Side-chain recognition between a minibinder and an HxlR-type protein

The starting design was a helical minibinder of 84 residues, modelled against an HTH hxlR-type domain-containing protein from Agromyces. All structures and binding effects described here were computed, not observed.

Target sequence: MPQPNAHSATAAAATDSAAAATASDSAATVSAAAATASSSEEARDVLAPDCPSRVVFERIGERWTMFVLLALERGGTLRFGELRERVGRVTPKVLTETLRALEADGLIVRRAFRDSPPRVEYSLTELGISLLDPIRAMREWAEAHVPEVLAARDRAAAPEHEQPRTPAVRN

Starting binder sequence: DEEIVRALERAVRNDDMVMLYTLGEEIVERGAKARLVRAYLRALARARDGEIADQLAKEFAPEFLKKAKDPKVRALLRRVRDSN

In silico complex, binder last:
């Protein structure tokens, strides 16, 4: 069982996954478990700067990530040009960076086919498919509420004495 | 430098636009040497998707110009930059 709770520096949490694997004596084990539980709560706080989940939330929040994943959901396996056409208004630089990031995170896979002609194609992994559920929920919210959001935006932009200038929103 | 030229040939053969972009970045990091810039532009001219190839050329011509020293290559890059 647990060892005495003179854990202090070791209970500074950030390294306790290794400590849990090598637990010392009974009092230390309970103290390590308490410290590990506290670390787990902090690690689950996406607003903490070093939370591991923060990287995933930042990925989801990038506009091009959602569009690429939705395009692959609809199209299955796509070449770079097909992705660019479906996503629309994306530069080759931005699409390249997006595809590299998604591949590095295990959300898509890039495969070279030696067919005639040879080509490289992209598709979702099982992890990428699982991310579609929250992404589809965000899309559904947007589709249901864009008219309301735009109406609010128009009310906020109403001119007082000058002709309104409402530039097209791009990107 | 021979490895970059071979990688360009593979990328064109496989229609691998991410690799073409990545190799452009590598050529910038290696100082936009005249041989590599010429090889890159030749690879883009052979790419299957001409619109994407033109966009890659437009993306990289200014970056190559920041480092390229060969006057003929610089003149070529200015024409590429200004054609779009």

The binder's second helix lay across two target helices, with Met17, Val18 and Tyr21 covering a patch that included the target's Phe80, Pro92, Thr96 and Leu99. Its fourth helix rested on the target's Phe80, Arg84 and Pro92, while binder residues Asn14, Asp16 and Arg48 met the neighbouring strands and loop. Each variant was made from the best binder so far, called the working design.

The first variant was V18K+M19W+R48K. Val18 had packed against the target's Phe80, Thr96 and Leu99, Met19 had grazed its Arg110, and Arg48 had lain on its Pro117 and hydrogen-bonded to the Pro118 backbone. The predicted interface was far less stable, and no reliable pose emerged. Burying lysine in a largely nonpolar patch was a likely cost, although the three substitutions could not be separated.

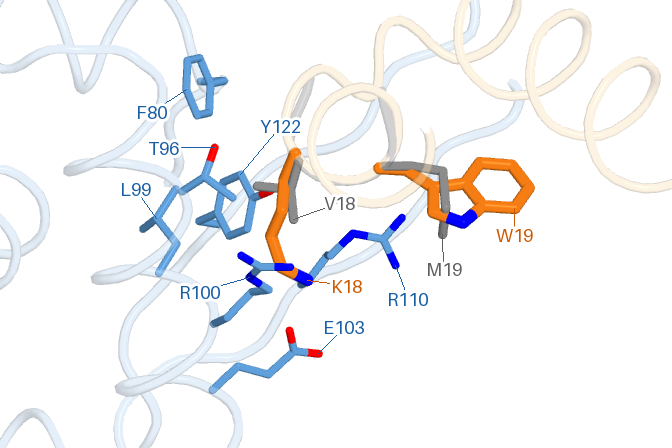
V18K and M19W near the target's Phe80, Thr96, Leu99 and Arg110, with old side chains gray, new ones orange and target residues blue. Throughout, dashed lines are the polar contacts of just the one model drawn; a bond that most other predictions lack is treated as absent in the text.

D16Y+Q55G replaced Asp16, which formed a salt bridge with the target's Arg110 and touched its Val120, and Gln55, which rested on its Pro92. With these applied, predicted binding was sharply reduced, and the binder could not be placed with confidence. Tyrosine cannot supply the charge for a salt bridge, and glycine both removes packing and tends to loosen a helix.

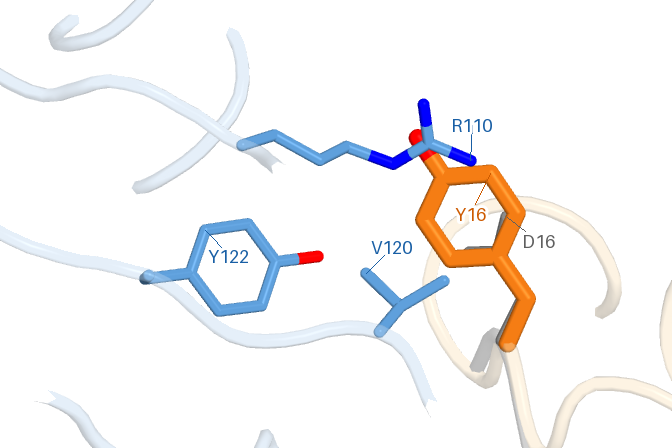
D16Y beside the target's Arg110, Val120 and Tyr122.

D16E+R48E+E59R altered the binder's partner for target Arg110, its arginine on the Pro117 loop, and a glutamate at the fringe of target Thr91 and Lys93. The computed effect on binding was strongly negative, leaving no dependable pose. Glutamate kept the charge at position 16, so its extra length may have mattered, but either charge reversal could also have been responsible.

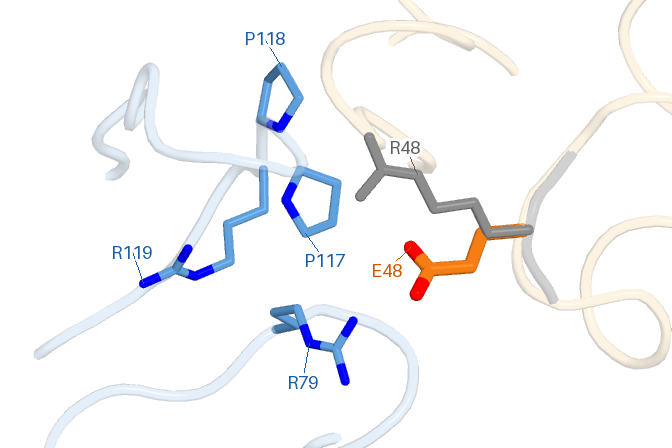
R48E near the target's Arg79, Pro117, Pro118 and Arg119.

In D16I+E25W, the outgoing residues were Asp16 and Glu25, paired with the target's Arg110 and Arg100 respectively. The modelled interface was much less stable, with no settled arrangement of the chains. Two hydrophobic side chains had replaced two acids, probably leaving both arginines without a countercharge.

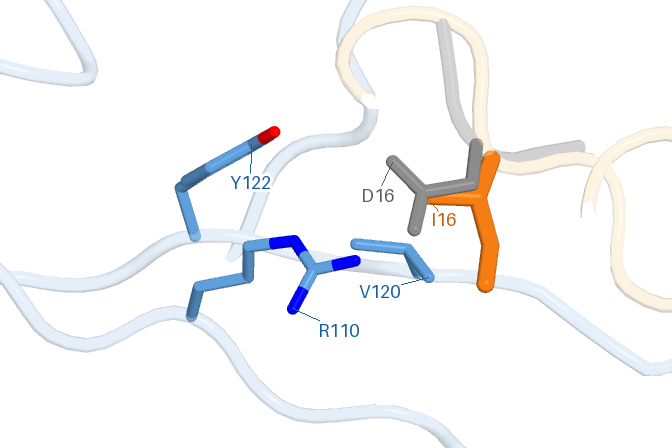
D16I with the target's Arg110, Val120 and Tyr122.

R13F+R48I removed two binder arginines. Arg13 had brushed the target's Pro118, while Arg48, besides its loop contacts, had sat near the like charge of target Arg79. Predicted binding was roughly maintained, and the starting sequence remained the working design. Phe13 packed on the target's Pro118 and Ile48 on its Arg119. New packing and relief of repulsion may have offset the lost hydrogen bond.

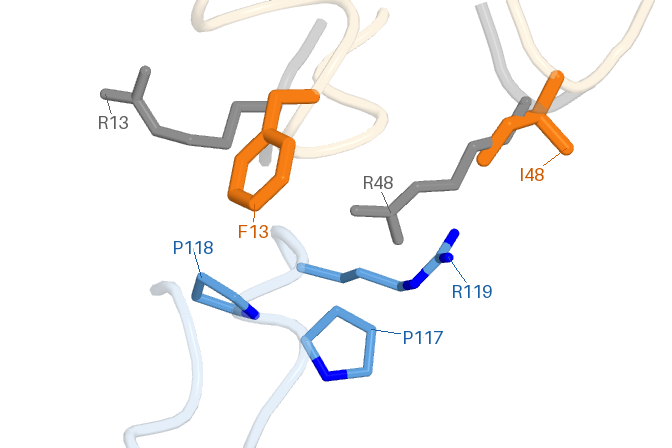
R48I and R13F around the target's Pro117, Pro118 and Arg119.

Next came N14F+E51R. Asn14 had made a backbone-to-backbone hydrogen bond with the target's Val120, and Glu51 had only skimmed its Arg84. The predicted effect on binding was large and positive, and this variant became the working design. Phe14 kept the hydrogen bond and added packing against the target's Ala112, Arg114, Pro118 and Arg119, whereas Arg51 found no lasting partner. The ring plausibly helped by covering nonpolar surface, including the aliphatic stems of the arginines, though it was not tested alone.

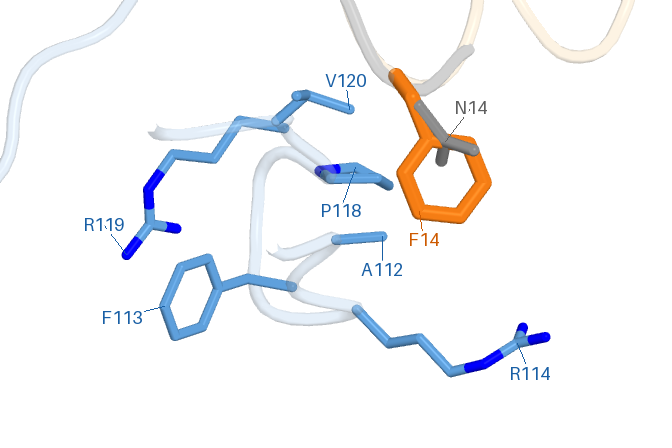
N14F among the target's Ala112, Arg114, Pro118, Arg119 and Val120.

F14A+D54E+L56F changed that ring, an aspartate with no regular target contact, and a leucine lying on the target's Pro92. The interface was predicted to be far less stable. Ala14 retained the backbone bond and touched the target's Pro118 and Arg119, but no longer reached Ala112 or Arg114. Glu54 made no steady contact, and both Phe56 and the binder's Ile52 lay on Pro92. The shrunken contact at position 14 was the most evident explanation.

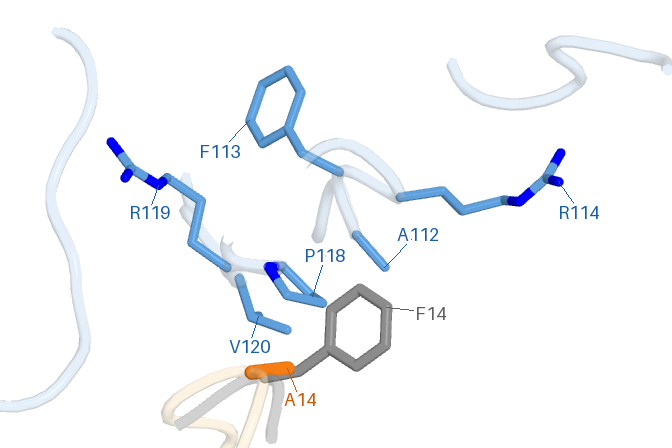
F14A with the target's Ala112, Arg114, Pro118 and Arg119.

F14Q+E25W exchanged the ring on the target's Ala112 and adjoining loop, together with the acid facing its Arg100. With both applied, computed binding fell steeply and the pose became uncertain. Glutamine lacks a broad nonpolar face and tryptophan lacks charge, so two separate contacts may have suffered.

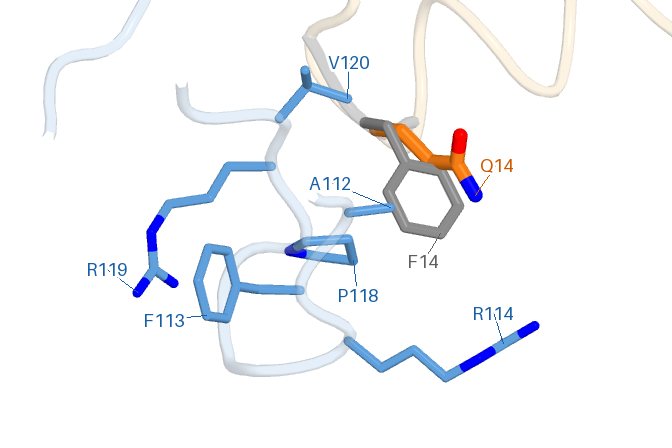
F14Q near the target's Ala112, Arg114, Pro118 and Val120.

D16S+R48E revisited the salt bridge to target Arg110 and the contacts with target Pro117 and Pro118. The effect on predicted binding was strongly negative, and no trustworthy pose was found. Since isoleucine had been tolerated at position 48 in an earlier variant, arginine there seemed dispensable. Loss of the Asp16 charge was a likelier cause, though glutamate might also have suited the proline surface poorly.

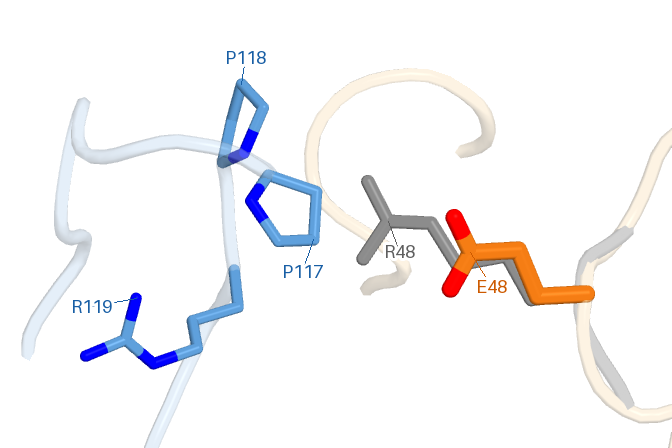
R48E beside the target's Pro117, Pro118 and Arg119.

I52T+E59D acted on the fourth helix, where Ile52 packed against the target's Phe80 and Glu59 grazed its Lys93. The modelled interface was more stable, and both substitutions entered the working design. Thr52 packed on the target's Phe80, Arg84 and Pro92 and hydrogen-bonded to Arg84. Asp59 merely brushed Pro92, and the binder's Val18 lost a contact with target Arg100. Threonine probably suited this mixed site by offering a methyl group for packing and a hydroxyl for the arginine.

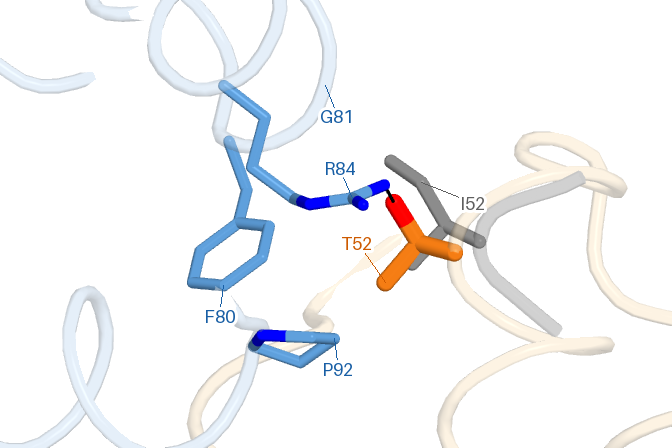
I52T amid the target's Phe80, Gly81, Arg84 and Pro92.

E3T+E26I replaced two binder glutamates that had no persistent target contact. Predicted binding was essentially maintained, and the substitutions were not carried forward. Neither new residue engaged the target, as might be expected outside the interface, although the binder's Arg48 again came near the like charge of target Arg79.

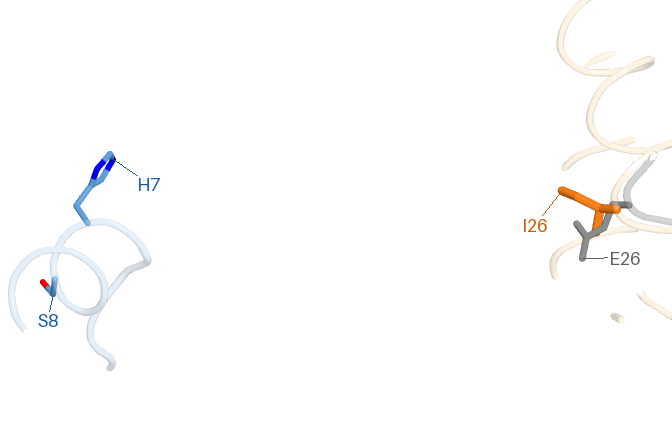
E26I with the target's His7 and Ser8.

E3P+L8M+R10Q altered three residues of the binder's first helix, none in steady contact with the target. The computed effect on binding was positive, and the variant became the working design. The new residues made no steady contacts either, so the interface did not explain the gain. An influence on the binder's own fold was possible.

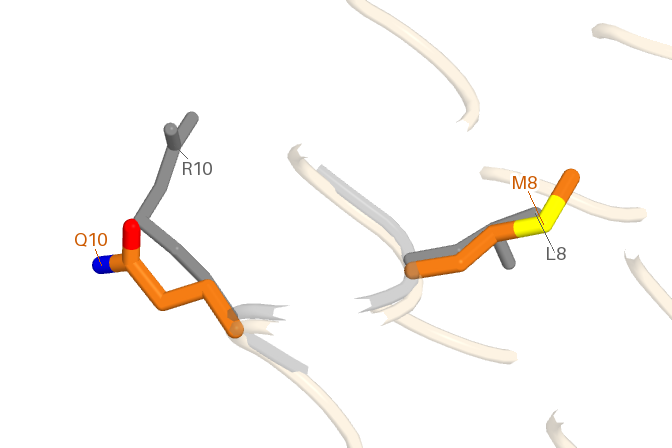
R10Q and L8M, with no target residue near enough to be drawn.

In M17P+T22D+K67I, Met17 had packed on the target's Phe80, Thr22 had hydrogen-bonded to its Arg100, and Lys67 had lacked a target partner. The predicted interface was much less stable. Pro17 still touched Phe80, and Ile67 made no steady contact. Asp22 formed a salt bridge with Arg100, but the binder's Glu25 lost its own, suggesting that the two acids competed for one arginine.

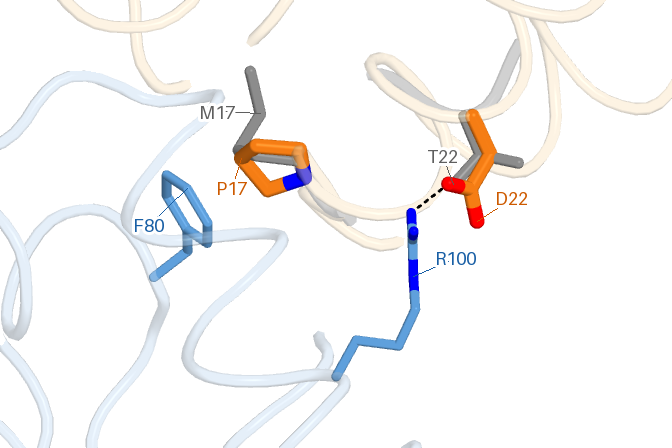
M17P and T22D with the target's Phe80 and Arg100.

M17P+R51E combined the same substitution over target Phe80 with a reversal at Arg51, which lightly touched the target's Arg84 and Glu85. Modelled binding was reduced. Pro17 remained on Phe80, and Glu51 only skimmed Arg84. The short, rigid proline may have covered the ring less well than methionine, though Arg51 could also have been contributing.

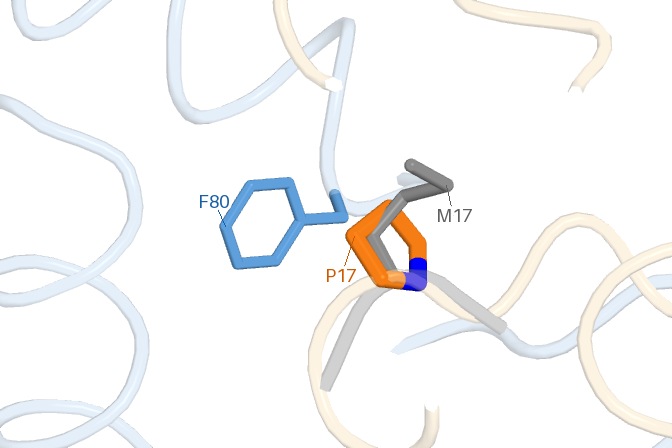
M17P against the target's Phe80.

F14G+L56K replaced the phenylalanine spanning the target's Ala112, Arg114, Pro118 and Arg119, and the leucine on its Pro92. The predicted effect on binding was strongly negative, with no convincing pose. Glycine offered no side chain to pack, and lysine would have brought positive charge near the target's Lys93, so either could have contributed.

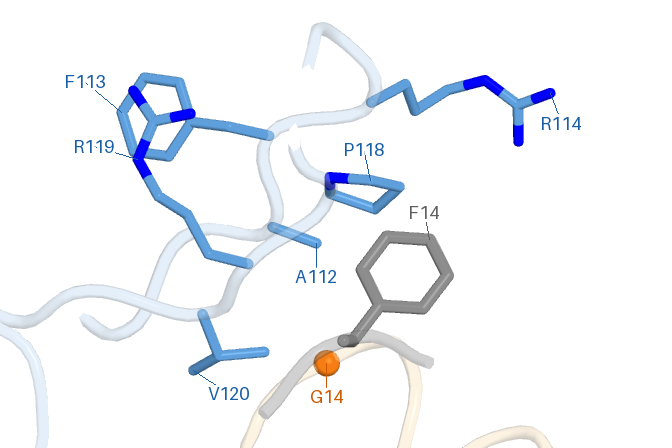
F14G near the target's Ala112, Arg114, Pro118 and Arg119.

M17I+T52S changed two residues touching the target's Phe80, of which Thr52 also met its Pro92 and Arg84. The computed interface was less stable. Both new residues packed on Phe80, and the binder's Asp49 gained a hydrogen bond to the backbone of target Gly81. Ser52 kept the bond to Arg84 but lost Pro92, hinting that the threonine methyl mattered. A branched residue at position 17 may also have fitted less well.

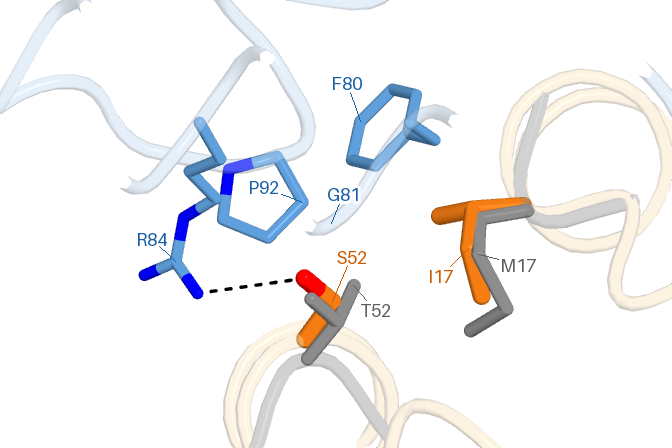
T52S and M17I with the target's Phe80, Gly81, Arg84 and Pro92.

R13F+D16T replaced Arg13, which lay on the target's Pro118 near the like charge of its Arg114, and Asp16, the partner of its Arg110. With the pair applied, predicted binding was greatly reduced, and the binder had no well-defined placement. R13F had been tolerated in an earlier combination, which pointed to the missing aspartate as the likelier cause.

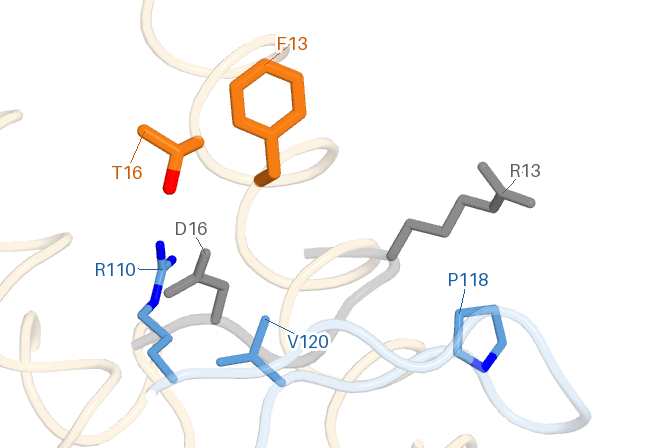
R13F and D16T beside the target's Arg110, Pro118 and Val120.

The best design overall therefore carried E3P+L8M+R10Q+N14F+E51R+I52T+E59D. It was predicted to bind far better than the starting design, through a confidently modelled interface that also included a salt bridge from its Asp15 to the target's Arg79.

Final binder sequence: DEPIVRAMEQAVRFDDMVMLYTLGEEIVERGAKARLVRAYLRALARARDGRTADQLAKDFAPEFLKKAKDPKVRALLRRVRDSN

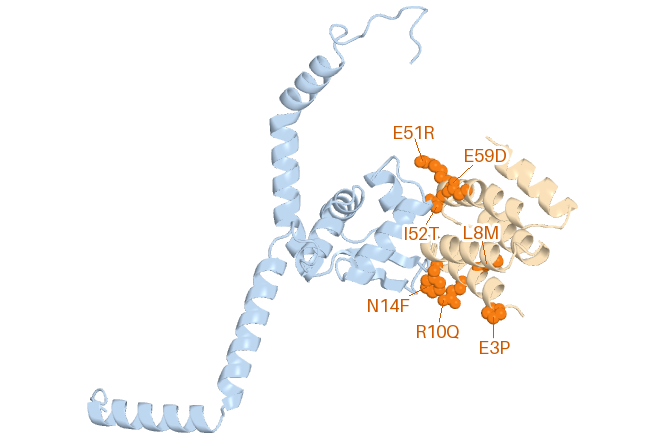
The final complex, with the target pale blue, the binder pale orange and side chains differing from the start as orange spheres.

The predictions favored a binder that combined close nonpolar packing with acids placed against the target's arginines. At binder position 14 they favored an aromatic ring over the target's Ala112 and adjoining loop, with the backbone bonded to Val120. At position 16 they favored aspartate facing target Arg110, since every variant that replaced it, even with glutamate, lost its pose. The target's Arg100 was best served by Glu25 with a neutral Thr22 alongside.

Around the target's Phe80, Pro92 and Thr96, the preferred binder residues were Met17, Val18 and Leu56, supported by the untested Tyr21, with Thr52 providing both packing and a hydrogen bond to target Arg84. Binder positions 13 and 48 appeared more tolerant, accepting hydrophobic residues together. The predictions disfavored small or polar residues at 14, lysine at 18 or 56, proline at 17, a second acid at 22, tryptophan at 25 and glutamate at 48. Because substitutions always came in combination, each of these preferences remained an inference.